Q: What is the target, and where is its site?

A: It is a MarR/EmrR family transcriptional regulator from Pseudomonadota. The site combines a nonpolar stretch near the N-terminus with an arginine-rich helical surface. Every structure here is modelled, so each effect on binding is a prediction rather than a measurement.

Q: Here is the target: MPDVNKTVLRLDRFLPYRLSVLANRISRSLADQYQAEFGISRPQWRVLAVLGETDNLSANDLVDRTAMDKVAVSRAVSGLVNKQLINQSDDKKDKRRSRLSLTPKGLQIYAAIVPAALSFQQNLLANLSAEDIHHLDAILEKLGN

And the starting binder, our first parent sequence: HSDDEEEEEEREIIIDELAVDLPDLEFLLGALVKEAKKQGHPALPDLIKLEKYVDEMHEFLKDEFDDMTLEEPEEMEEKVEEVFEEIKELFSQ

Here is the predicted structure of the unmutated complex.
């Protein structure tokens, strides 16, 4: 029962907190699969993962698809270019619209991480029925779109 | 002899991750402050202080990205973890 004063905010029932904690735990656990072996930060992995799905993107495309701000994307991109995992090619008209794509080395690292990432997801979902997974997808659609 | 390169790489990873972790924590604190205001929750003044603290860390990191040797990136990482613990403590009492 709530207190008479109605000043009830329970962190364990406050969805933004619950999602933040869960997402952070999942993201750090996944990073155990790649960070020590490849020297890839979590933001860098997000960039590689997006480019592995859809290559040849601008920095603005990465901002939209990674849900990272401009500064974080710029730093991650610079680190990946310095490691020769992505290429930055000039746009025909404007350097600021240059295109980012995986190098052969970047593709190799992406391909090495993907099976571990998919296995991690399978284990994460292992206790959920197909019906649970369907409902989860629908709920995430309603909350995130 | 390659230990220095390994330490530099580890420092880069921490700074990269702070660049995402700080805005994420700032968003969470913004949501907590908004809800605490709505409910008149007694943690509100402390949540506002934490929100300002995280905002200042984020602005500092943004201003210093390219030209800063972040002297102790591990210290800022520890401060982020301490903010999470302080949030928990505010609601455990």
């Amino acid at each position: 029962m709530p207190d008479v004063n109605k000043t009830v905010l329970r962190l364990d029932r406050f969805l933004p907190y619950r999602l933040s904690v869960l997402a952070n735990r999942i993201s750090r656990s996944l990073a155990d699969q790649y960070q020590a072996e490849f020297g890839i930060s979590r933001p860098q992995w997000r960039v590689l993962a997006v480019l592995g799905e859809t290559d040849n993107l601008s920095a603005n495309d990465l901002v939209d698809r990674t849900a990272m701000d401009k500064v974080a994307v710029s730093r991650a991109v610079s680190g990946l270019v310095n490691k020769q995992l992505i290429n930055q090619s000039d746009d025909k008209k404007d350097k600021r619209r240059s295109r980012l794509s995986l190098t052969p080395k970047g593709l190799q690292i992406y391909a090495a991480i993907v099976p571990a990432a998919l296995s991690f997801q399978q284990n994460l979902l292992a206790n959920l029925s197909a019906e649970d997974i369907h409902h989860l997808d629908a709920i995430l659609e309603k909350l995130g779109n | 002899h390659s230990d220095d390169e390994e330490e530099e790489e580890e420092r880069e990873i921490i700074i990269d991750e702070l660049a995402v972790d700080l805005p994420d924590l700032e968003f969470l604190l913004g949501a907590l402050v908004k809800e605490a205001k709505k409910q008149g929750h007694p943690a509100l003044p402390d949540l506002i202080k934490l929100e300002k603290y995280v905002d200042e860390m984020h602005e500092f990191l943004k201003d210093e990205f390219d030209d800063m040797t972040l002297e102790e990136p591990e210290e800022m990482e520890e401060k982020v973890e301490e903010v999470f613990e302080e949030i928990k403590e505010l609601f455990s009492q």

Is changing binder glutamate 17 to leucine, phenylalanine 65 to leucine and lysine 88 to valine bad news for binding?

A: Yes, predicted binding suffers badly. Glu17, in the binder's first helix, forms a salt bridge with target Arg42 and hydrogen-bonds to its backbone and to target Gln35. Leucine can do neither, and the pose shifts. Leu65 trades packing on target Arg75 for a backbone hydrogen bond, while position 88 stays peripheral. Losing Glu17 is a plausible cause, though it is not isolated.

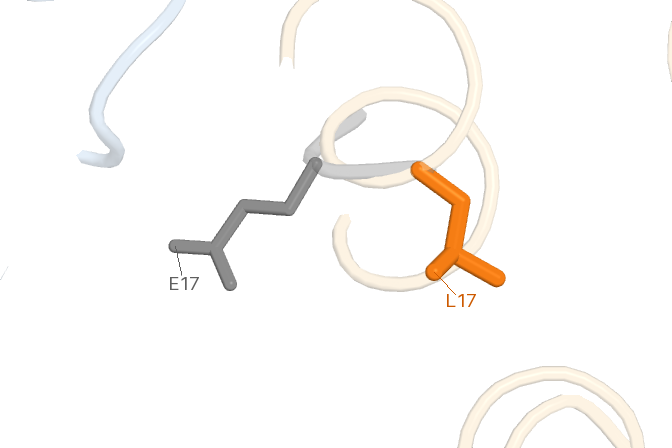
Glutamate 17 to leucine, with the old binder overlaid on the new pose: old side chains are gray, new ones orange and target residues blue, though none is close enough to draw here. Here and below, any dashes link polar atoms that lie close in one sampled model; the description keeps to bonds found in a majority of the models.

Q: Compared with the parent sequence, does glutamate 35 to tyrosine, with alanine 36 to leucine and phenylalanine 65 to leucine, improve binding?

A: No, computed binding declines sharply. Tyr35 still rests on target Leu9 and Phe14, Leu36 reaches target Leu9, and Leu65 stays against target Arg75. But binder Gln39 loses its packing and backbone hydrogen bond with target Leu9, perhaps displaced by the added bulk.

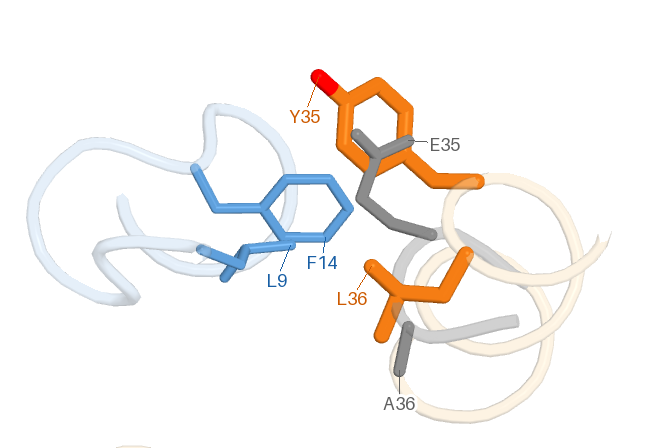
Glutamate 35 to tyrosine and alanine 36 to leucine, with target Leu9 and Phe14.

Q: Would skipping glutamate 35 to tyrosine on its own mean missing a better binder?

A: No, predicted binding declines, though less steeply. The ring gains no new partners, and binder Gln39 again lets go of target Leu9, so tyrosine alone suffices for that disruption. Binder Glu17 also loses its hydrogen bond to the backbone of target Arg42.

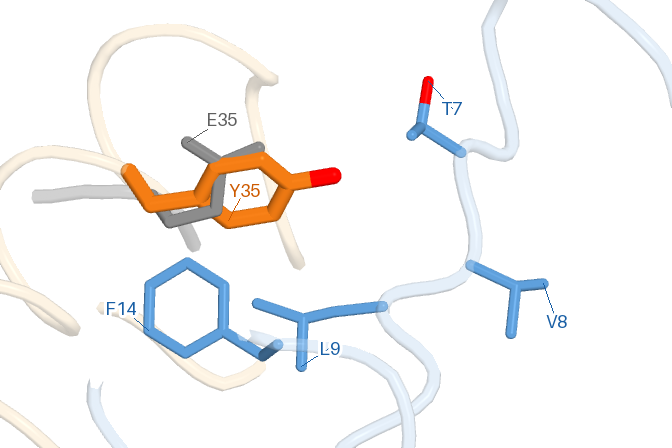
Glutamate 35 to tyrosine, with target Thr7, Val8, Leu9 and Phe14.

Q: Say what glutamate 12 to aspartate, isoleucine 15 to threonine and leucine 32 to proline do to the interaction.

A: They loosen it greatly in the model, leaving no reliable pose. In the parent sequence, Glu12 grazes target Arg75, Ile15 lies against it, and Leu32 meets target Leu11 and Phe14. Proline lacks a backbone amide hydrogen and may break the first helix.

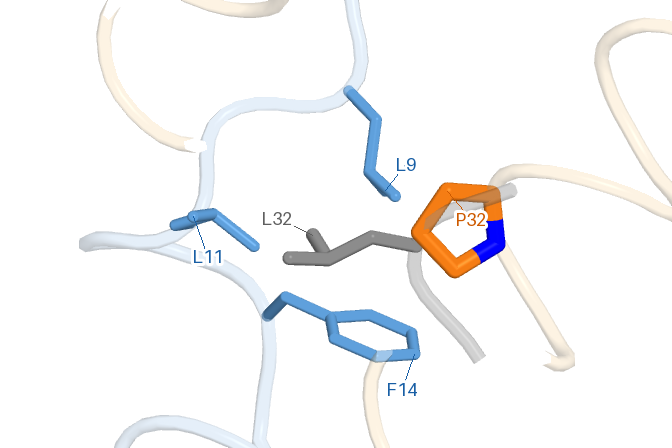
Leucine 32 to proline, with target Leu9, Leu11 and Phe14.

Q: Which way does affinity move with isoleucine 13 to aspartate?

A: Downward, by prediction. Ile13 covers target Gln35, Gly39 and Ser41. Aspartate keeps Ser41 and, along with binder Glu9, pairs with target Lys83, while binder Asp16 stops packing on target Ser41. The new salt bridges apparently fail to repay the cost of a short, charged group here.

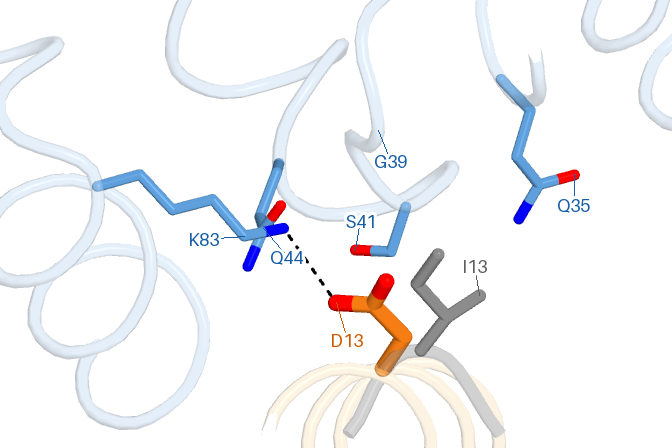
Isoleucine 13 to aspartate, with target Gln35, Gly39, Ser41, Gln44 and Lys83.

Q: Does binding suffer with glutamate 17 to aspartate, alanine 19 to phenylalanine and isoleucine 87 to serine?

A: Yes, it is predicted to weaken. Asp17 preserves the glutamate's contacts, and Phe19 extends from target Ala72 to Val71 and Arg75. However, Ser87 in the third helix largely gives up target Leu11, and binder Val20 slips off target Met68. Lost nonpolar contact or an oversized ring could be responsible.

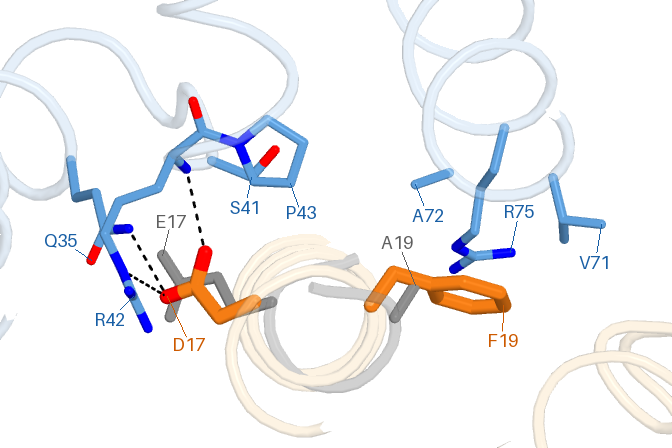
Glutamate 17 to aspartate and alanine 19 to phenylalanine, with target residues including Arg42, Val71, Ala72 and Arg75.

Q: Is binding improved by glutamate 17 to valine, aspartate 21 to proline and leucine 32 to aspartate?

A: No, predicted binding falls steeply, with no dependable pose. The design removes acids that pair with target Arg42 and Arg28, puts proline in a helix, and places a charge where leucine met target Leu11 and Phe14. Any of these could hurt.

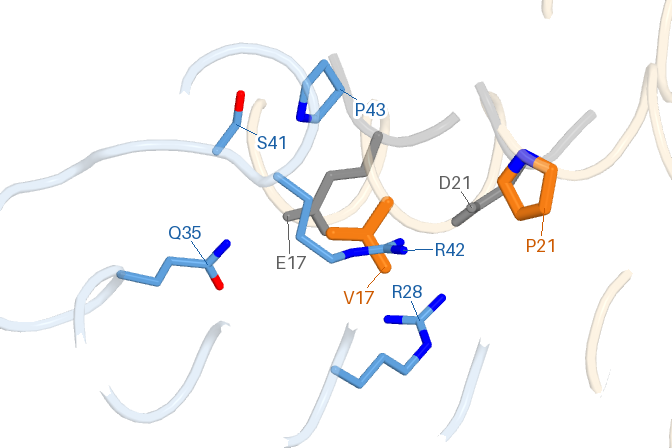
Glutamate 17 to valine and aspartate 21 to proline, overlaid on the parent pose, with target residues including Arg28 and Arg42.

Q: If I pass over isoleucine 15 to glutamine, isoleucine 87 to tryptophan and phenylalanine 91 to tyrosine, do I miss a better binder?

A: No, it is expected to bind far worse and has no convincing placement. Ile15 leaned on target Arg75, Ile87 on target Leu11, and Phe91 on target Leu9 and Leu11. Those leucines may not accommodate larger, more polar groups, although Gln15 could share the blame.

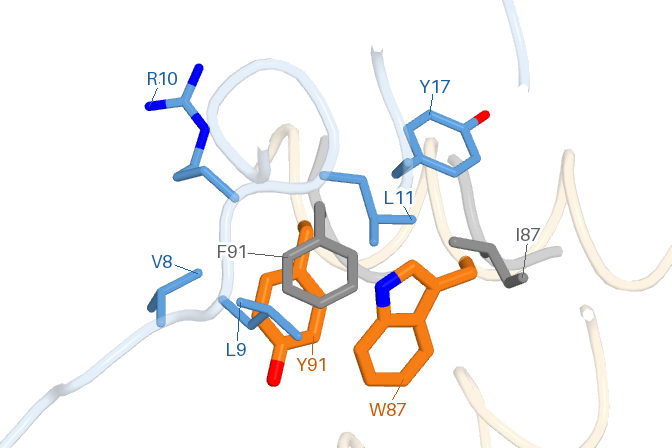
Phenylalanine 91 to tyrosine and isoleucine 87 to tryptophan, with target residues including Leu9, Leu11 and Tyr17.

Q: Tell me what isoleucine 13 to lysine, valine 20 to isoleucine and leucine 28 to methionine do to the interaction.

A: Nothing notable; the modelled interaction holds. Lys13 keeps only target Ser41, Ile20 retains target Pro43 and Met68, and Met28 adds target Ser20 to its contact with Tyr17. Small gains and losses may cancel.

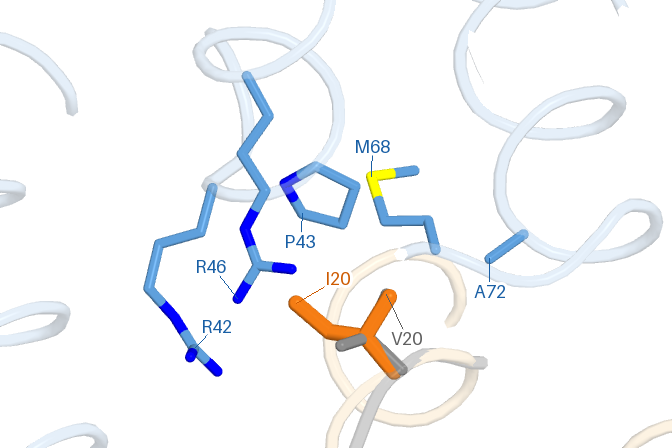
Valine 20 to isoleucine, with target Arg42, Pro43, Arg46, Met68 and Ala72.

Q: Where does affinity go with glutamate 12 to aspartate, aspartate 16 to valine and glutamate 17 to methionine?

A: Far downward in the prediction, and no trustworthy pose emerges. Asp16 hydrogen-bonded to target Ser41 and Gln44 and paired with Arg75, while Glu17 held target Arg42. Nonpolar replacements cannot supply these bonds, which probably matters more than shortening the peripheral Glu12.

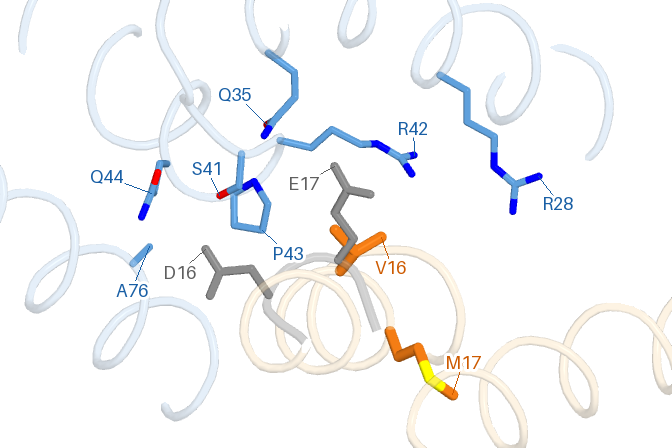
Aspartate 16 to valine and glutamate 17 to methionine, with target residues including Gln35, Ser41, Arg42 and Gln44.

Q: Are isoleucine 13 to methionine, valine 20 to aspartate and histidine 41 to tyrosine bad news?

A: No, the prediction is neutral. Met13 keeps the isoleucine's partners, and Asp20 exchanges target Met68 for a salt bridge with target Arg46. Tyr41, in a binder loop, moves from target Leu9 to Val8. Binder Gln39 also releases target Leu9, so that loss can apparently be absorbed.

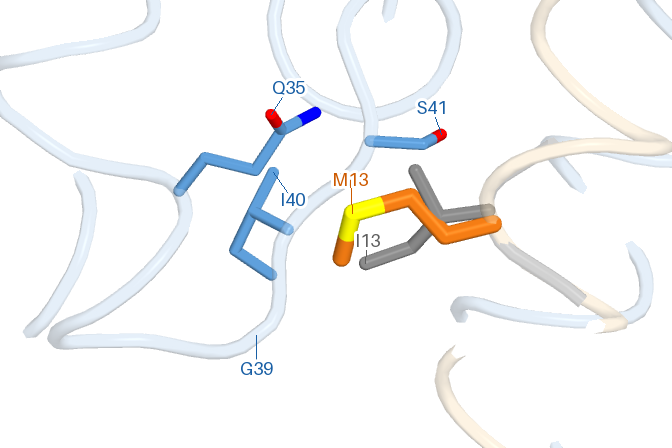
Isoleucine 13 to methionine, with target Gln35, Gly39, Ile40 and Ser41.

Q: Against the parent sequence, does glutamate 17 to aspartate alone improve binding?

A: Yes, predicted binding improves, and this becomes the parent sequence. Aspartate makes the same bonds to target Gln35 and Arg42, so the contacts do not explain the gain. A shorter acid may lose less freedom on binding. The earlier decline with Asp17 therefore probably came from Phe19, Ser87 or both.

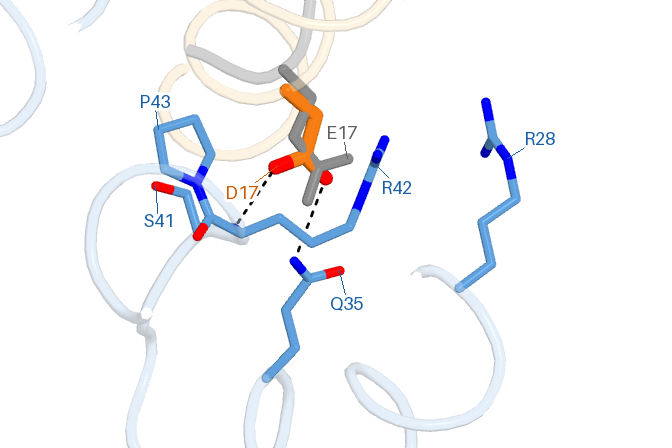
Glutamate 17 to aspartate, with target Arg28, Gln35, Ser41, Arg42 and Pro43.

Q: Would leaving out glutamate 12 to asparagine, alanine 19 to leucine and proline 23 to glutamine mean missing a better binder?

A: Yes, it is predicted to bind better, and all these changes enter the parent sequence. Asn12 hydrogen-bonds to target Arg75, and Leu19 spreads from target Ala72 onto Val71 and Arg75. Where proline only brushed target Asp69, Gln23 bonds to the backbone of target Ala67 and Asp69 and rests on Met68. Binder Lys62 gains a salt bridge with target Asp69. No single change can take the credit, especially as Phe19 reached the same partners in a weaker design.

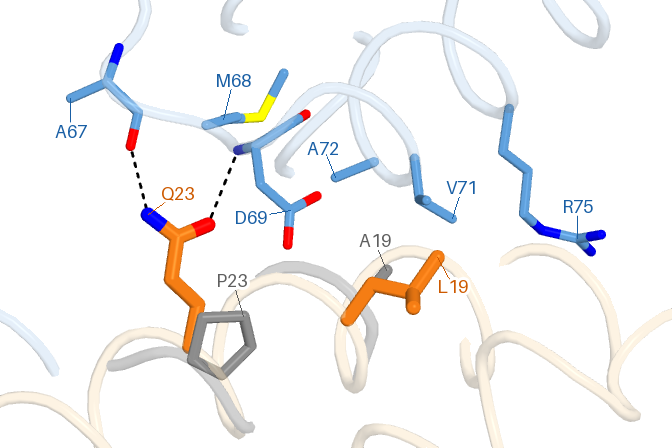
Alanine 19 to leucine and proline 23 to glutamine, with target Ala67, Met68, Asp69, Val71, Ala72 and Arg75.

Q: Say how valine 20 to isoleucine, aspartate 24 to alanine and aspartate 55 to asparagine affect the interaction.

A: The computed interaction holds steady. Ile20 adds contact with target Arg42. Asp24 only skimmed target Arg46, and position 55 has no lasting target contact either way, so neither acid seems essential.

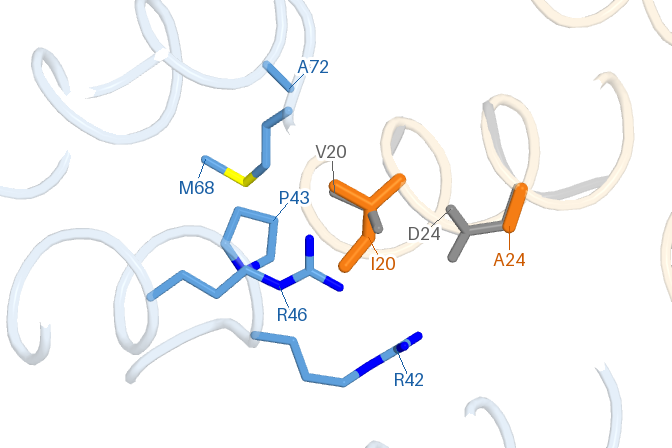
Valine 20 to isoleucine and aspartate 24 to alanine, with target residues including Arg42, Pro43, Arg46 and Met68.

Q: Which way does affinity move with glutamate 9 to alanine, aspartate 24 to alanine and valine 80 to serine?

A: It stays put in the model. Glu9 only grazed target Phe38, Gly39 and Lys83, and none of the replacements keeps in touch with the target. Binder Phe84 picks up target Tyr17 without evident benefit.

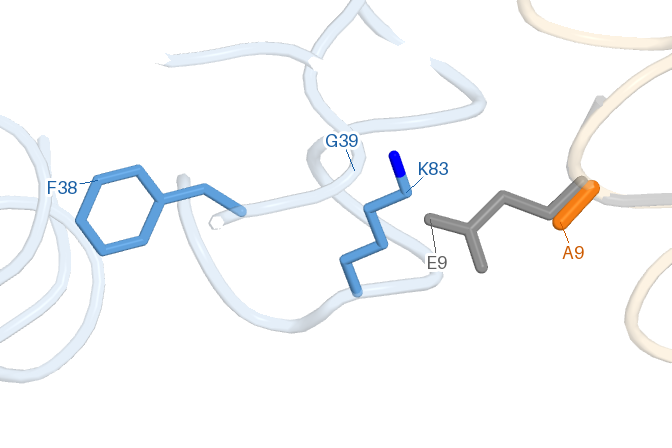
Glutamate 9 to alanine, with target Phe38, Gly39 and Lys83.

Q: Is valine 20 to isoleucine by itself bad news?

A: No, predicted binding is about the same. The extra carbon reaches target Arg42 while Pro43 and Met68 remain covered, suggesting valine already does enough.

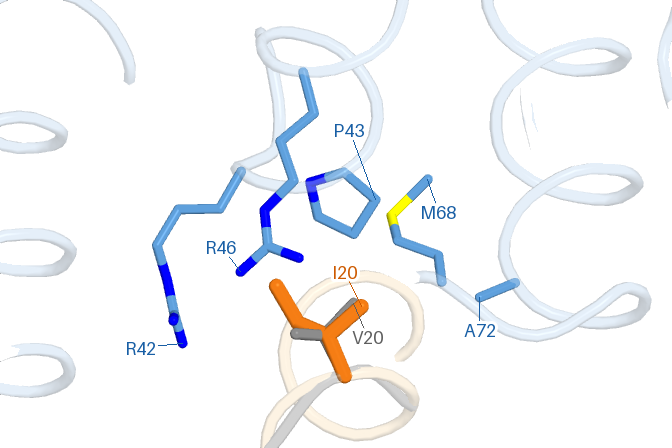
Valine 20 to isoleucine, with target Arg42, Pro43, Arg46, Met68 and Ala72.

Q: Does isoleucine 13 to valine improve on the parent sequence?

A: No, expected binding is on a par. Valine keeps target Gln35 and Ser41, and losing Gly39 appears to cost little.

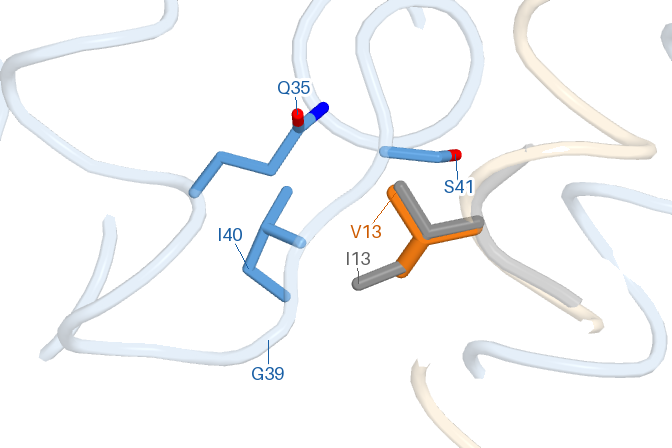
Isoleucine 13 to valine, with target Gln35, Gly39, Ile40 and Ser41.

Q: Would dropping alanine 31 to valine mean missing a better binder?

A: No, it is predicted to bind about the same. Both side chains sit against target Phe14 and Pro16, so the added bulk seems to fit without helping.

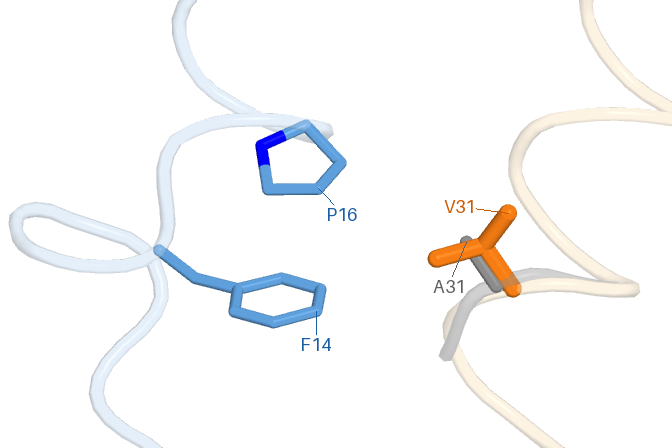
Alanine 31 to valine, with target Phe14 and Pro16.

Q: Which design is best overall?

A: The one carrying Asn12, Asp17, Leu19 and Gln23. It has a confidently modelled interface and is predicted to bind far better than the start.

Its sequence is: HSDDEEEEEERNIIIDDLLVDLQDLEFLLGALVKEAKKQGHPALPDLIKLEKYVDEMHEFLKDEFDDMTLEEPEEMEEKVEEVFEEIKELFSQ

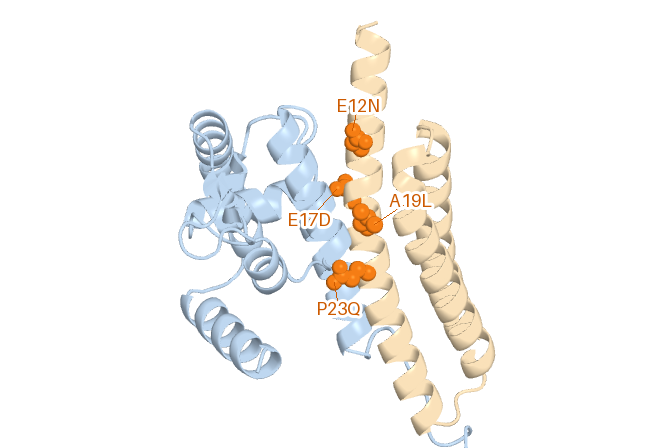
The final complex, with the target pale blue, the binder pale orange and side chains that differ from the start as orange spheres.

Q: What does this target want from a binder?

A: The predictions favor acids at binder positions 16, 17 and 21, facing target Arg75, Arg42 and Arg28, with aspartate preferred over glutamate at 17. They favor Asn12, Leu19 and Gln23 as a set, engaging the target from Ala67 to Arg75. They also support keeping nonpolar Leu32, Ile87 and Phe91 against target Leu9, Leu11 and Phe14, though these were only changed in combinations.

Binder positions 13, 20 and 31 tolerate modest nonpolar swaps. Avoid aspartate at 13 and tyrosine at 35, each unfavorable alone, and be wary of removing the central acids or adding proline to the first helix. Extra contacts do not by themselves raise predicted affinity.